Mutations in a minibinder against a bacterial nucleoside 2-deoxyribosyltransferase

The site on this bacterial nucleoside 2-deoxyribosyltransferase poses a mixed chemical problem: aromatic and aliphatic side chains lie among lysines and exposed backbone groups. A binder, here a helical protein of 68 residues, must cover the nonpolar surface without stranding polar groups away from water. All structures and binding outcomes here are computed, not measured.

Target sequence: MNKETMKTIYLSGPIMDEHDGIAREWREQAKKLLGKKFRLLDPMRRAFRDREVDSANEIVEFDLQDVRDADIIIVNYSKPSIGTSMEIFYAAHDLGKFVVGFSPFSFKDCSPWMVKYCTKILPDLESACNYIDVHFG

Starting binder: MNYEEVLEILKKYDTLEELKEQVKDLSKEELETVAEILHEIIMKTVDLSEGKAAPEFYMYVKKLAKER

Predicted complex (target, then binder):
Amino acid sequence: MNKETMKTIYLSGPIMDEHDGIAREWREQAKKLLGKKFRLLDPMRRAFRDREVDSANEIVEFDLQDVRDADIIIVNYSKPSIGTSMEIFYAAHDLGKFVVGFSPFSFKDCSPWMVKYCTKILPDLESACNYIDVHFG
Amino acid sequence: MNYEEVLEILKKYDTLEELKEQVKDLSKEELETVAEILHEIIMKTVDLSEGKAAPEFYMYVKKLAKER
Repeated sequence: MNKETMKTIYLSGPIMDEHDGIAREWREQAKKLLGKKFRLLDPMRRAFRDREVDSANEIVEFDLQDVRDADIIIVNYSKPSIGTSMEIFYAAHDLGKFVVGFSPFSFKDCSPWMVKYCTKILPDLESACNYIDVHFG
Repeated sequence: MNYEEVLEILKKYDTLEELKEQVKDLSKEELETVAEILHEIIMKTVDLSEGKAAPEFYMYVKKLAKER
């Protein structure tokens, strides 16, 4: 059993522009798949739904702090999101974090921004979690 | 260090510490090149065959390049 430092994972993906159930479901699945070996930071643990415009500074600052605290970022990029894209840029460009994106498109069909700033792009959440478990667990 | 050389060290060495030795004397610019190559290898590998240590090695090389 490896007793070294537990890696922390931030769960990036659409929230404001997404149905609440969809936004929560994949994050709960990530916690189920990875929660035994990793600390997971879920931005939805904060109760900002339906108040995003009125709480913008708080949302952004708390989310960026989660990105800073993480070692690894899982990115749900199944659809474009401004907040998710800014978190990828911040994580990769400024902080050098390991960014694992998942998207139904192959990396050759992904935006150049995703290809440049994601360290790895995989087709779905389960494969992203397996990749992380194999290489960091 | 070029793409093929990076592939060879990933195949030859299984541990992060062995891999770190291969880049310890490289300049900032050489490390940046290795990081770009590692990113390409990691992105293109579809079957987990880049070796267990490759993701952590990539992170190390990026950090070392930034520090140098």

The binder meets the target through helix 3, helix 4 and the loop between them. Each design is made from, and compared with, the best binder so far, called the parent. Residues belong to the binder unless labelled as the target's.

Design 1 combines P55→Y and E56→R in helix 4. P55 nestles against target F98, Y131, H135 and F136, and E56 lies against target F136. These mutations are predicted to yield a far looser binder, and no reliable pose emerges. Tyrosine may be too large for the space that proline fills among the target's rings, although the two mutations are not separated.

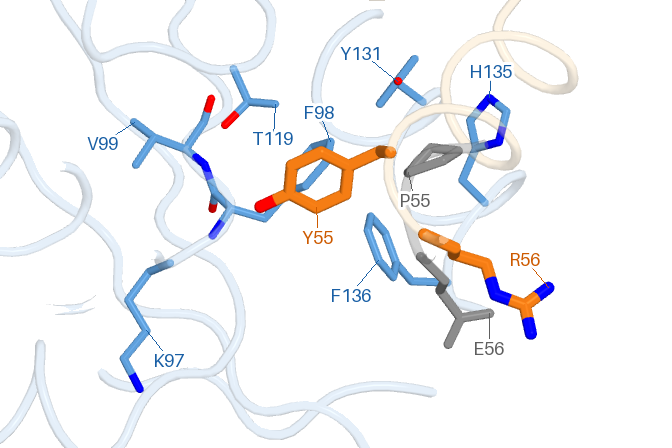
P55→Y and E56→R laid onto the parent's pose near target F98, Y131, H135 and F136, with old side chains gray, new ones orange and target residues blue. Only one of the repeated predictions is pictured each time, with dashes for its possible hydrogen bonds; the description keeps to bonds found in a majority of the models.

Design 2 makes P55→K, E56→L and Y58→M, altering the same two positions and a tyrosine that rests on target F98 and T119. Against the parent, it likely loses on binding by a wide margin. Its placement is uncertain. A charge among aromatic rings and the loss of the flat tyrosine face are both plausible costs.

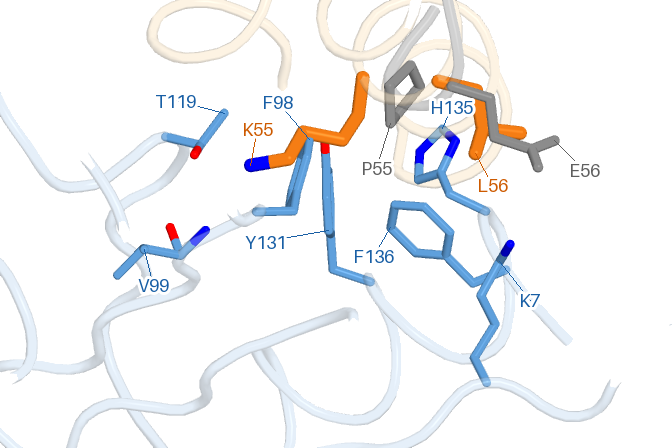
P55→K and E56→L laid onto the parent's pose near target F98, Y131, H135 and F136.

Design 3 carries I42→V and M43→D in helix 3. I42 touches target T119 and K120, while M43 reaches target F107, V115, C118, K120 and I121. The variant should bind far less tightly than the parent, and it has no dependable pose. Aspartate is the likelier cause, since it puts a short, charged group where methionine covers a largely hydrophobic patch.

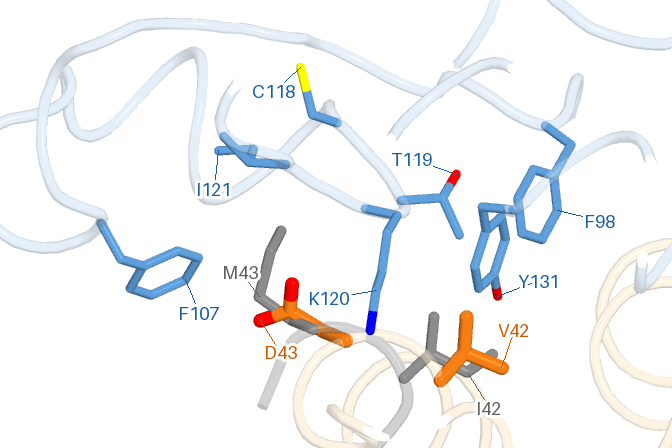
M43→D and I42→V with target F107, C118, T119, K120 and I121.

Design 4 joins I42→V with K44→P and E50→Q. K44 has no persistent target contact, whereas the loop residue E50 hydrogen-bonds to target Y131 and leans on target H135. The expected effect on affinity is strongly detrimental, and the complex is not modelled with confidence. Proline lacks an amide hydrogen and may distort the end of helix 3, next to M43.

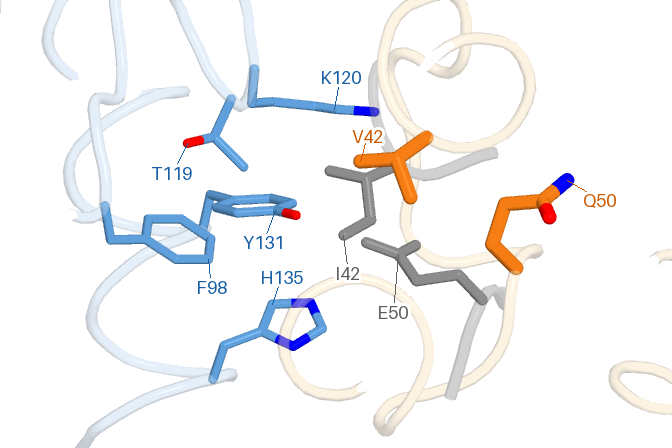
I42→V and E50→Q with target T119, K120, Y131 and H135.

Design 5 makes L48→Q, E50→D and E56→D, where the loop residue L48 covers target Y131 and V134. The modelled interface binds about the same, so the parent stays. Q48 only grazes that surface and D56 only grazes target F136, but D50 hydrogen-bonds to both target Y131 and H135. The added polar contact may offset the lost packing.

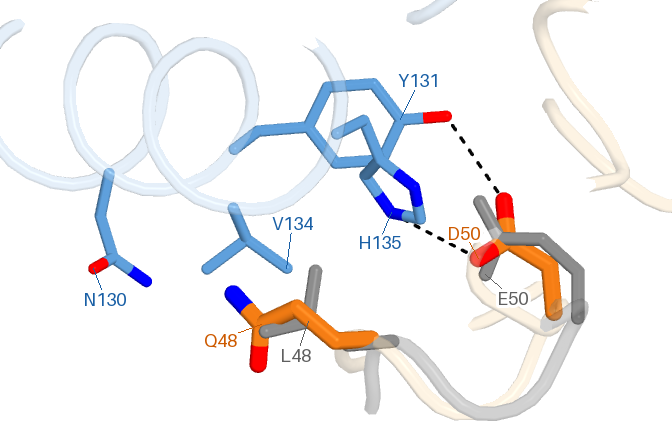
L48→Q and E50→D with target N130, Y131, V134 and H135.

Design 6 introduces G51→E alone, at a loop glycine that just brushes target H135. The variant shows improved predicted binding and becomes the parent. E51 forms a salt bridge with target K120, hydrogen-bonds to target Y131 and H135, and lies along the tyrosine. E56 also gains a hydrogen bond to target H135, while I42 and M43 give up some packing. The carboxylate probably helps by pairing with a lysine and neighboring donors that glycine leaves unused.

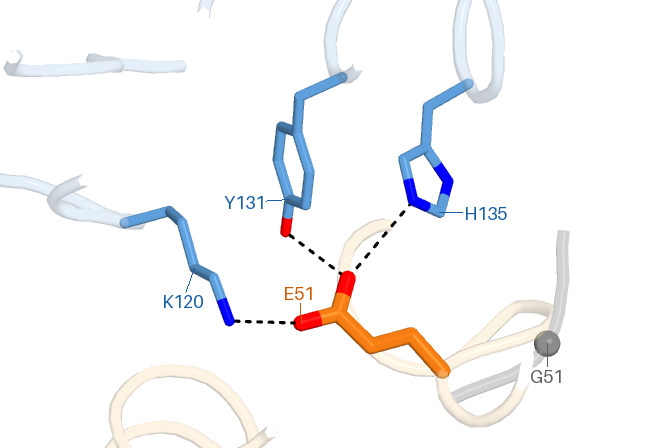
G51→E with target K120, Y131 and H135.

Design 7 tests I42→L and E51→F, replacing the salt-bridging glutamate and a residue whose backbone bonds to target K120. The pair is predicted to yield a looser binder. L42 keeps the backbone bond and reaches target F98, but F51 makes only faint contact with target H135, and the bond from E56 to that histidine disappears. A phenyl ring offers neither charge nor hydrogen bonds, which likely explains the decline.

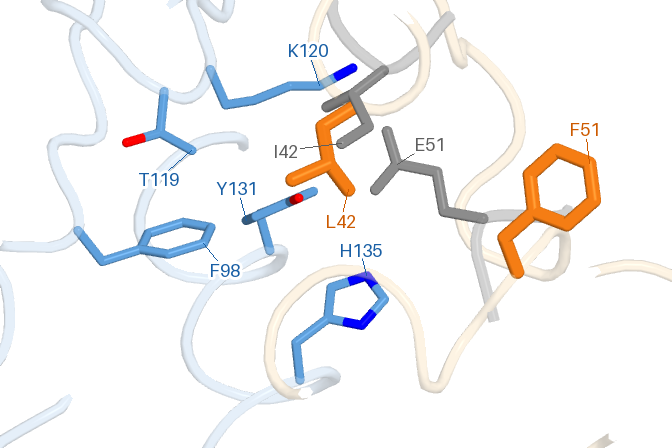
I42→L and E51→F with target F98, K120, Y131 and H135.

Design 8 comprises I42→V, K52→L and M59→S. I42 has its backbone bond, K52 skims target H135, and M59 in helix 4 lies across target K97 and F98. Against the parent, the design likely loses on binding. V42 retains the bond and touches target T119 and K120, L52 remains marginal, and S59 scarcely reaches target F98. Serine is probably too short to replace methionine. The preserved pose also suggests that valine alone did not undo designs 3 and 4.

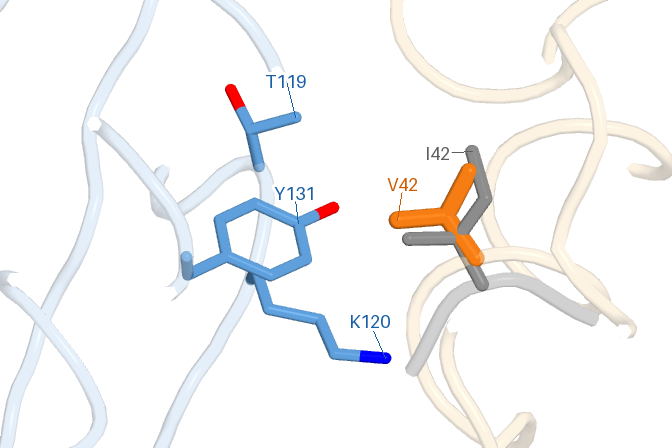
I42→V with target T119, K120 and Y131.

Design 9 makes T45→E, E51→Y and P55→L. The loop residue T45 bonds through its backbone to target K120, E51 pairs with that lysine, and P55 contacts target F98 and H135. The variant should bind less tightly than the parent. E45 preserves the backbone bond and L55 adds contact with target F136, but Y51 finds no lasting partner. As in design 7, loss of the carboxylate is the likely cost.

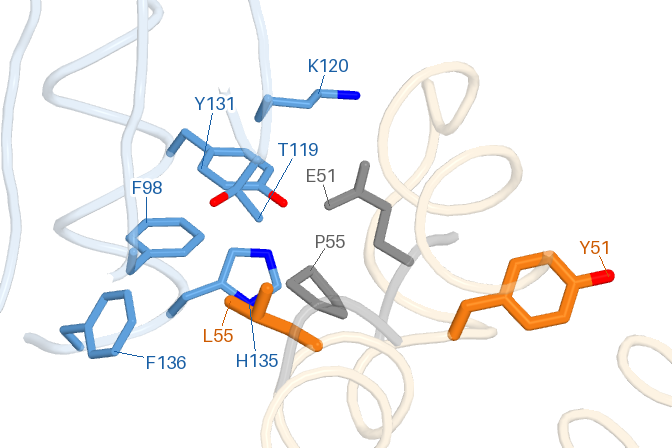
P55→L and E51→Y with target F98, K120, Y131, H135 and F136.

Design 10 combines T45→L, E56→Q and Y58→H. Alongside the backbone bond of T45, the parent has E56 hydrogen-bonded to target H135 and Y58 against target T119. The expected effect on affinity is severely detrimental, with no trustworthy pose. The smaller, more polar histidine may cover the target poorly, but any of the mutations could contribute.

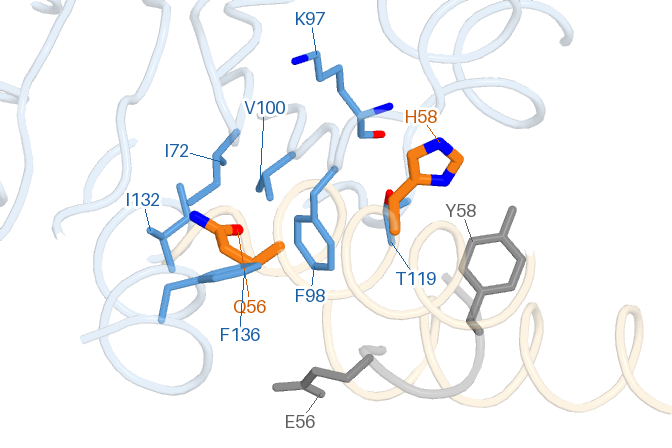
E56→Q and Y58→H laid onto the parent's pose near target K97, F98, T119 and F136.

Design 11 pairs L48→I with E56→R. L48 now contacts target L122 and Y131, and E56 engages target H135. The modelled interface binds far better, and both mutations are carried forward. I48 stays against target Y131 and bonds through its backbone to target H135. R56 hydrogen-bonds to the backbone of that histidine and lies against target F136, while I42 regains its packing. Arginine can donate to a carbonyl as glutamate cannot, and isoleucine may settle the loop, but their shares are unresolved. The result also points to Y55 as the difficulty in design 1, though the parents differ.

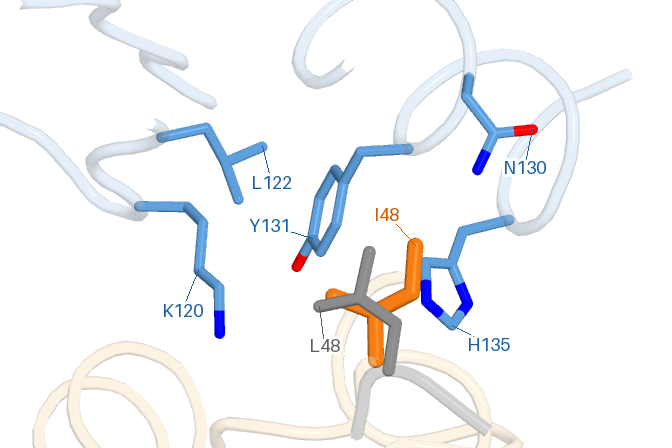
L48→I with target L122, N130, Y131 and H135.

Design 12 introduces K44→E, Y58→W and K66→R. K44 remains without a regular partner, Y58 rests on target F98 and T119, and K66 in helix 4 bonds to the backbone of target D94. The variant shows improved predicted binding and becomes the parent. E44 touches target F107, W58 extends its coverage to target G96 and K97, and R66 bonds to the backbones of target D94 and L95 while lying against the leucine. Broader aromatic coverage and the extra donors of arginine may both help.

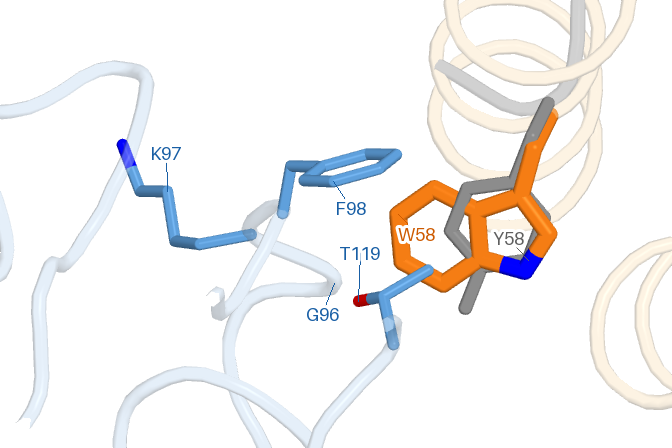
Y58→W with target G96, K97, F98 and T119.

Design 13 makes only R66→M, replacing the residue that engages target D94 and L95. It is predicted to yield a binder about equivalent to the parent, which is retained. M66 keeps the contact with target L95 but neither hydrogen bond. Those bonds therefore seem dispensable when a nonpolar chain covers the leucine.

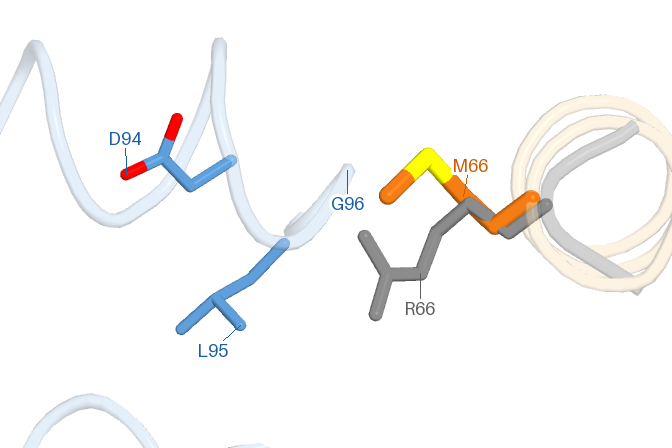
R66→M with target D94, L95 and G96.

Design 14 carries H39→Y and W58→N. H39, in helix 3, hydrogen-bonds to the backbones of target V115 and C118 and touches target K116 and T119, while W58 spans target G96 to F98 and T119. Against the parent, the design likely loses heavily on binding, and its pose is unresolved. Tyrosine may not reproduce the bonding geometry of histidine, and asparagine removes most of the surface that tryptophan supplies.

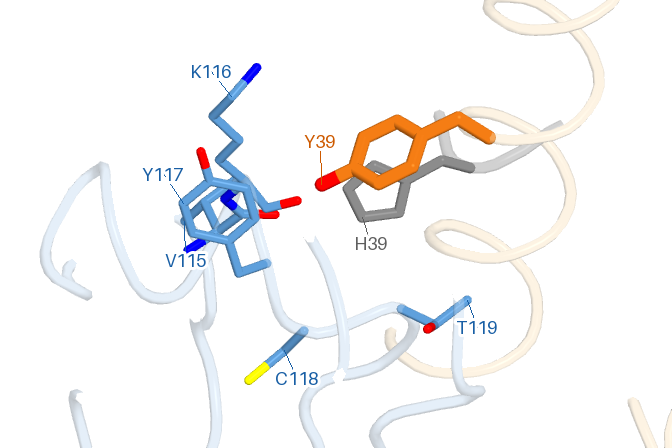
H39→Y laid onto the parent's pose near target V115, K116, C118 and T119.

Design 15 tests H39→R with P55→Y, changing the same histidine and the proline set against target F98, H135 and F136. The variant should bind far less tightly than the parent. No credible pose is obtained. Tyrosine may again crowd the aromatic cluster, and arginine may be too long for the histidine site or be repelled by target K116.

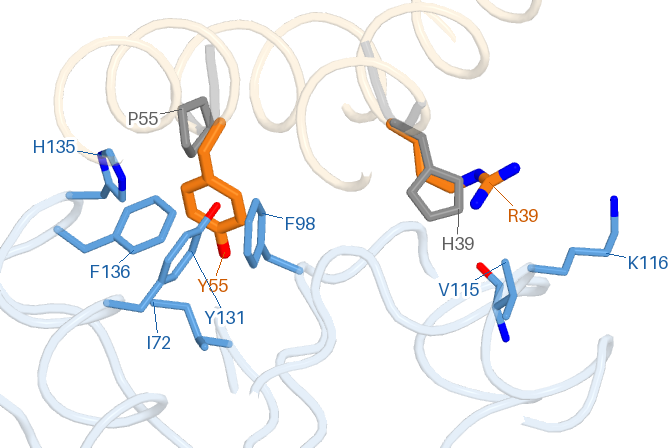
H39→R and P55→Y laid onto the parent's pose near target F98, V115, K116, H135 and F136.

Design 16 makes E51→A and R66→K, at the residues that engage target K120 and Y131 and target D94 and L95, respectively. The expected effect on affinity is detrimental. A51 has no stable contact, K66 keeps only the bond to target D94, and R56 sits near the like charge of target K7. Since position 66 tolerates methionine, the lost salt bridge is the stronger suspect, although lysine also gives up contact with target L95.

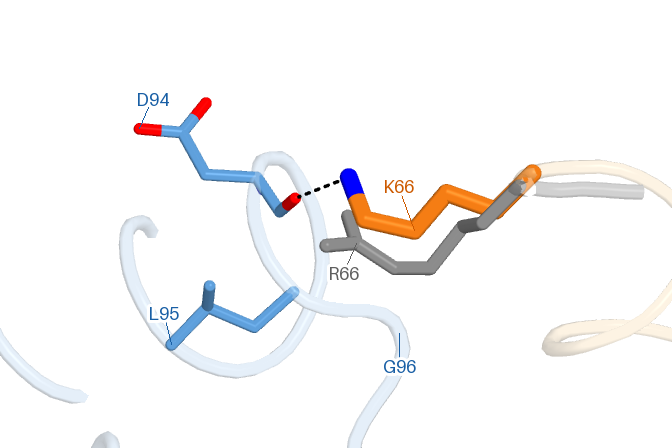
R66→K with target D94, L95 and G96.

The best binder overall is design 12, which carries K44→E, L48→I, G51→E, E56→R, Y58→W and K66→R. Its interface is modelled with confidence, and it is predicted to bind far better than the starting binder.

Final binder: MNYEEVLEILKKYDTLEELKEQVKDLSKEELETVAEILHEIIMETVDISEEKAAPRFWMYVKKLARER

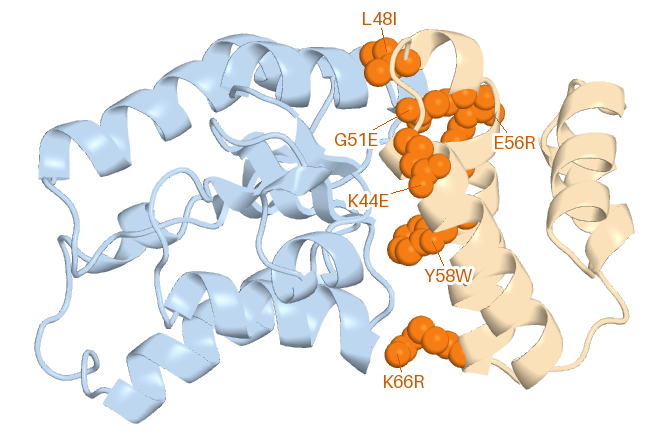
The final complex, with the target pale blue, the binder pale orange and the side chains that differ from the start as orange spheres.

For this target, the predictions favor nonpolar coverage framed by well-placed polar groups. Helix 3 is best served by histidine at 39, facing the backbone of target V115 and C118, and a hydrophobic chain at 43, against target F107, V115 and I121. The backbone at 42 and 45 holds target K120. In the loop, glutamate at 51 has the clearest individual support, pairing with target K120 and Y131. Isoleucine at 48 and arginine at 56 are favored together around target H135. In helix 4, the predictions prefer compact proline at 55, a large aromatic at 58 and methionine at 59 around target F98, with arginine or methionine at 66 beside target L95. The changes to avoid, all inferred from combined mutations, are replacing H39, placing charge at 43 or proline at 44, removing the carboxylate at 51, putting bulk or charge at 55, and shrinking 58 or 59.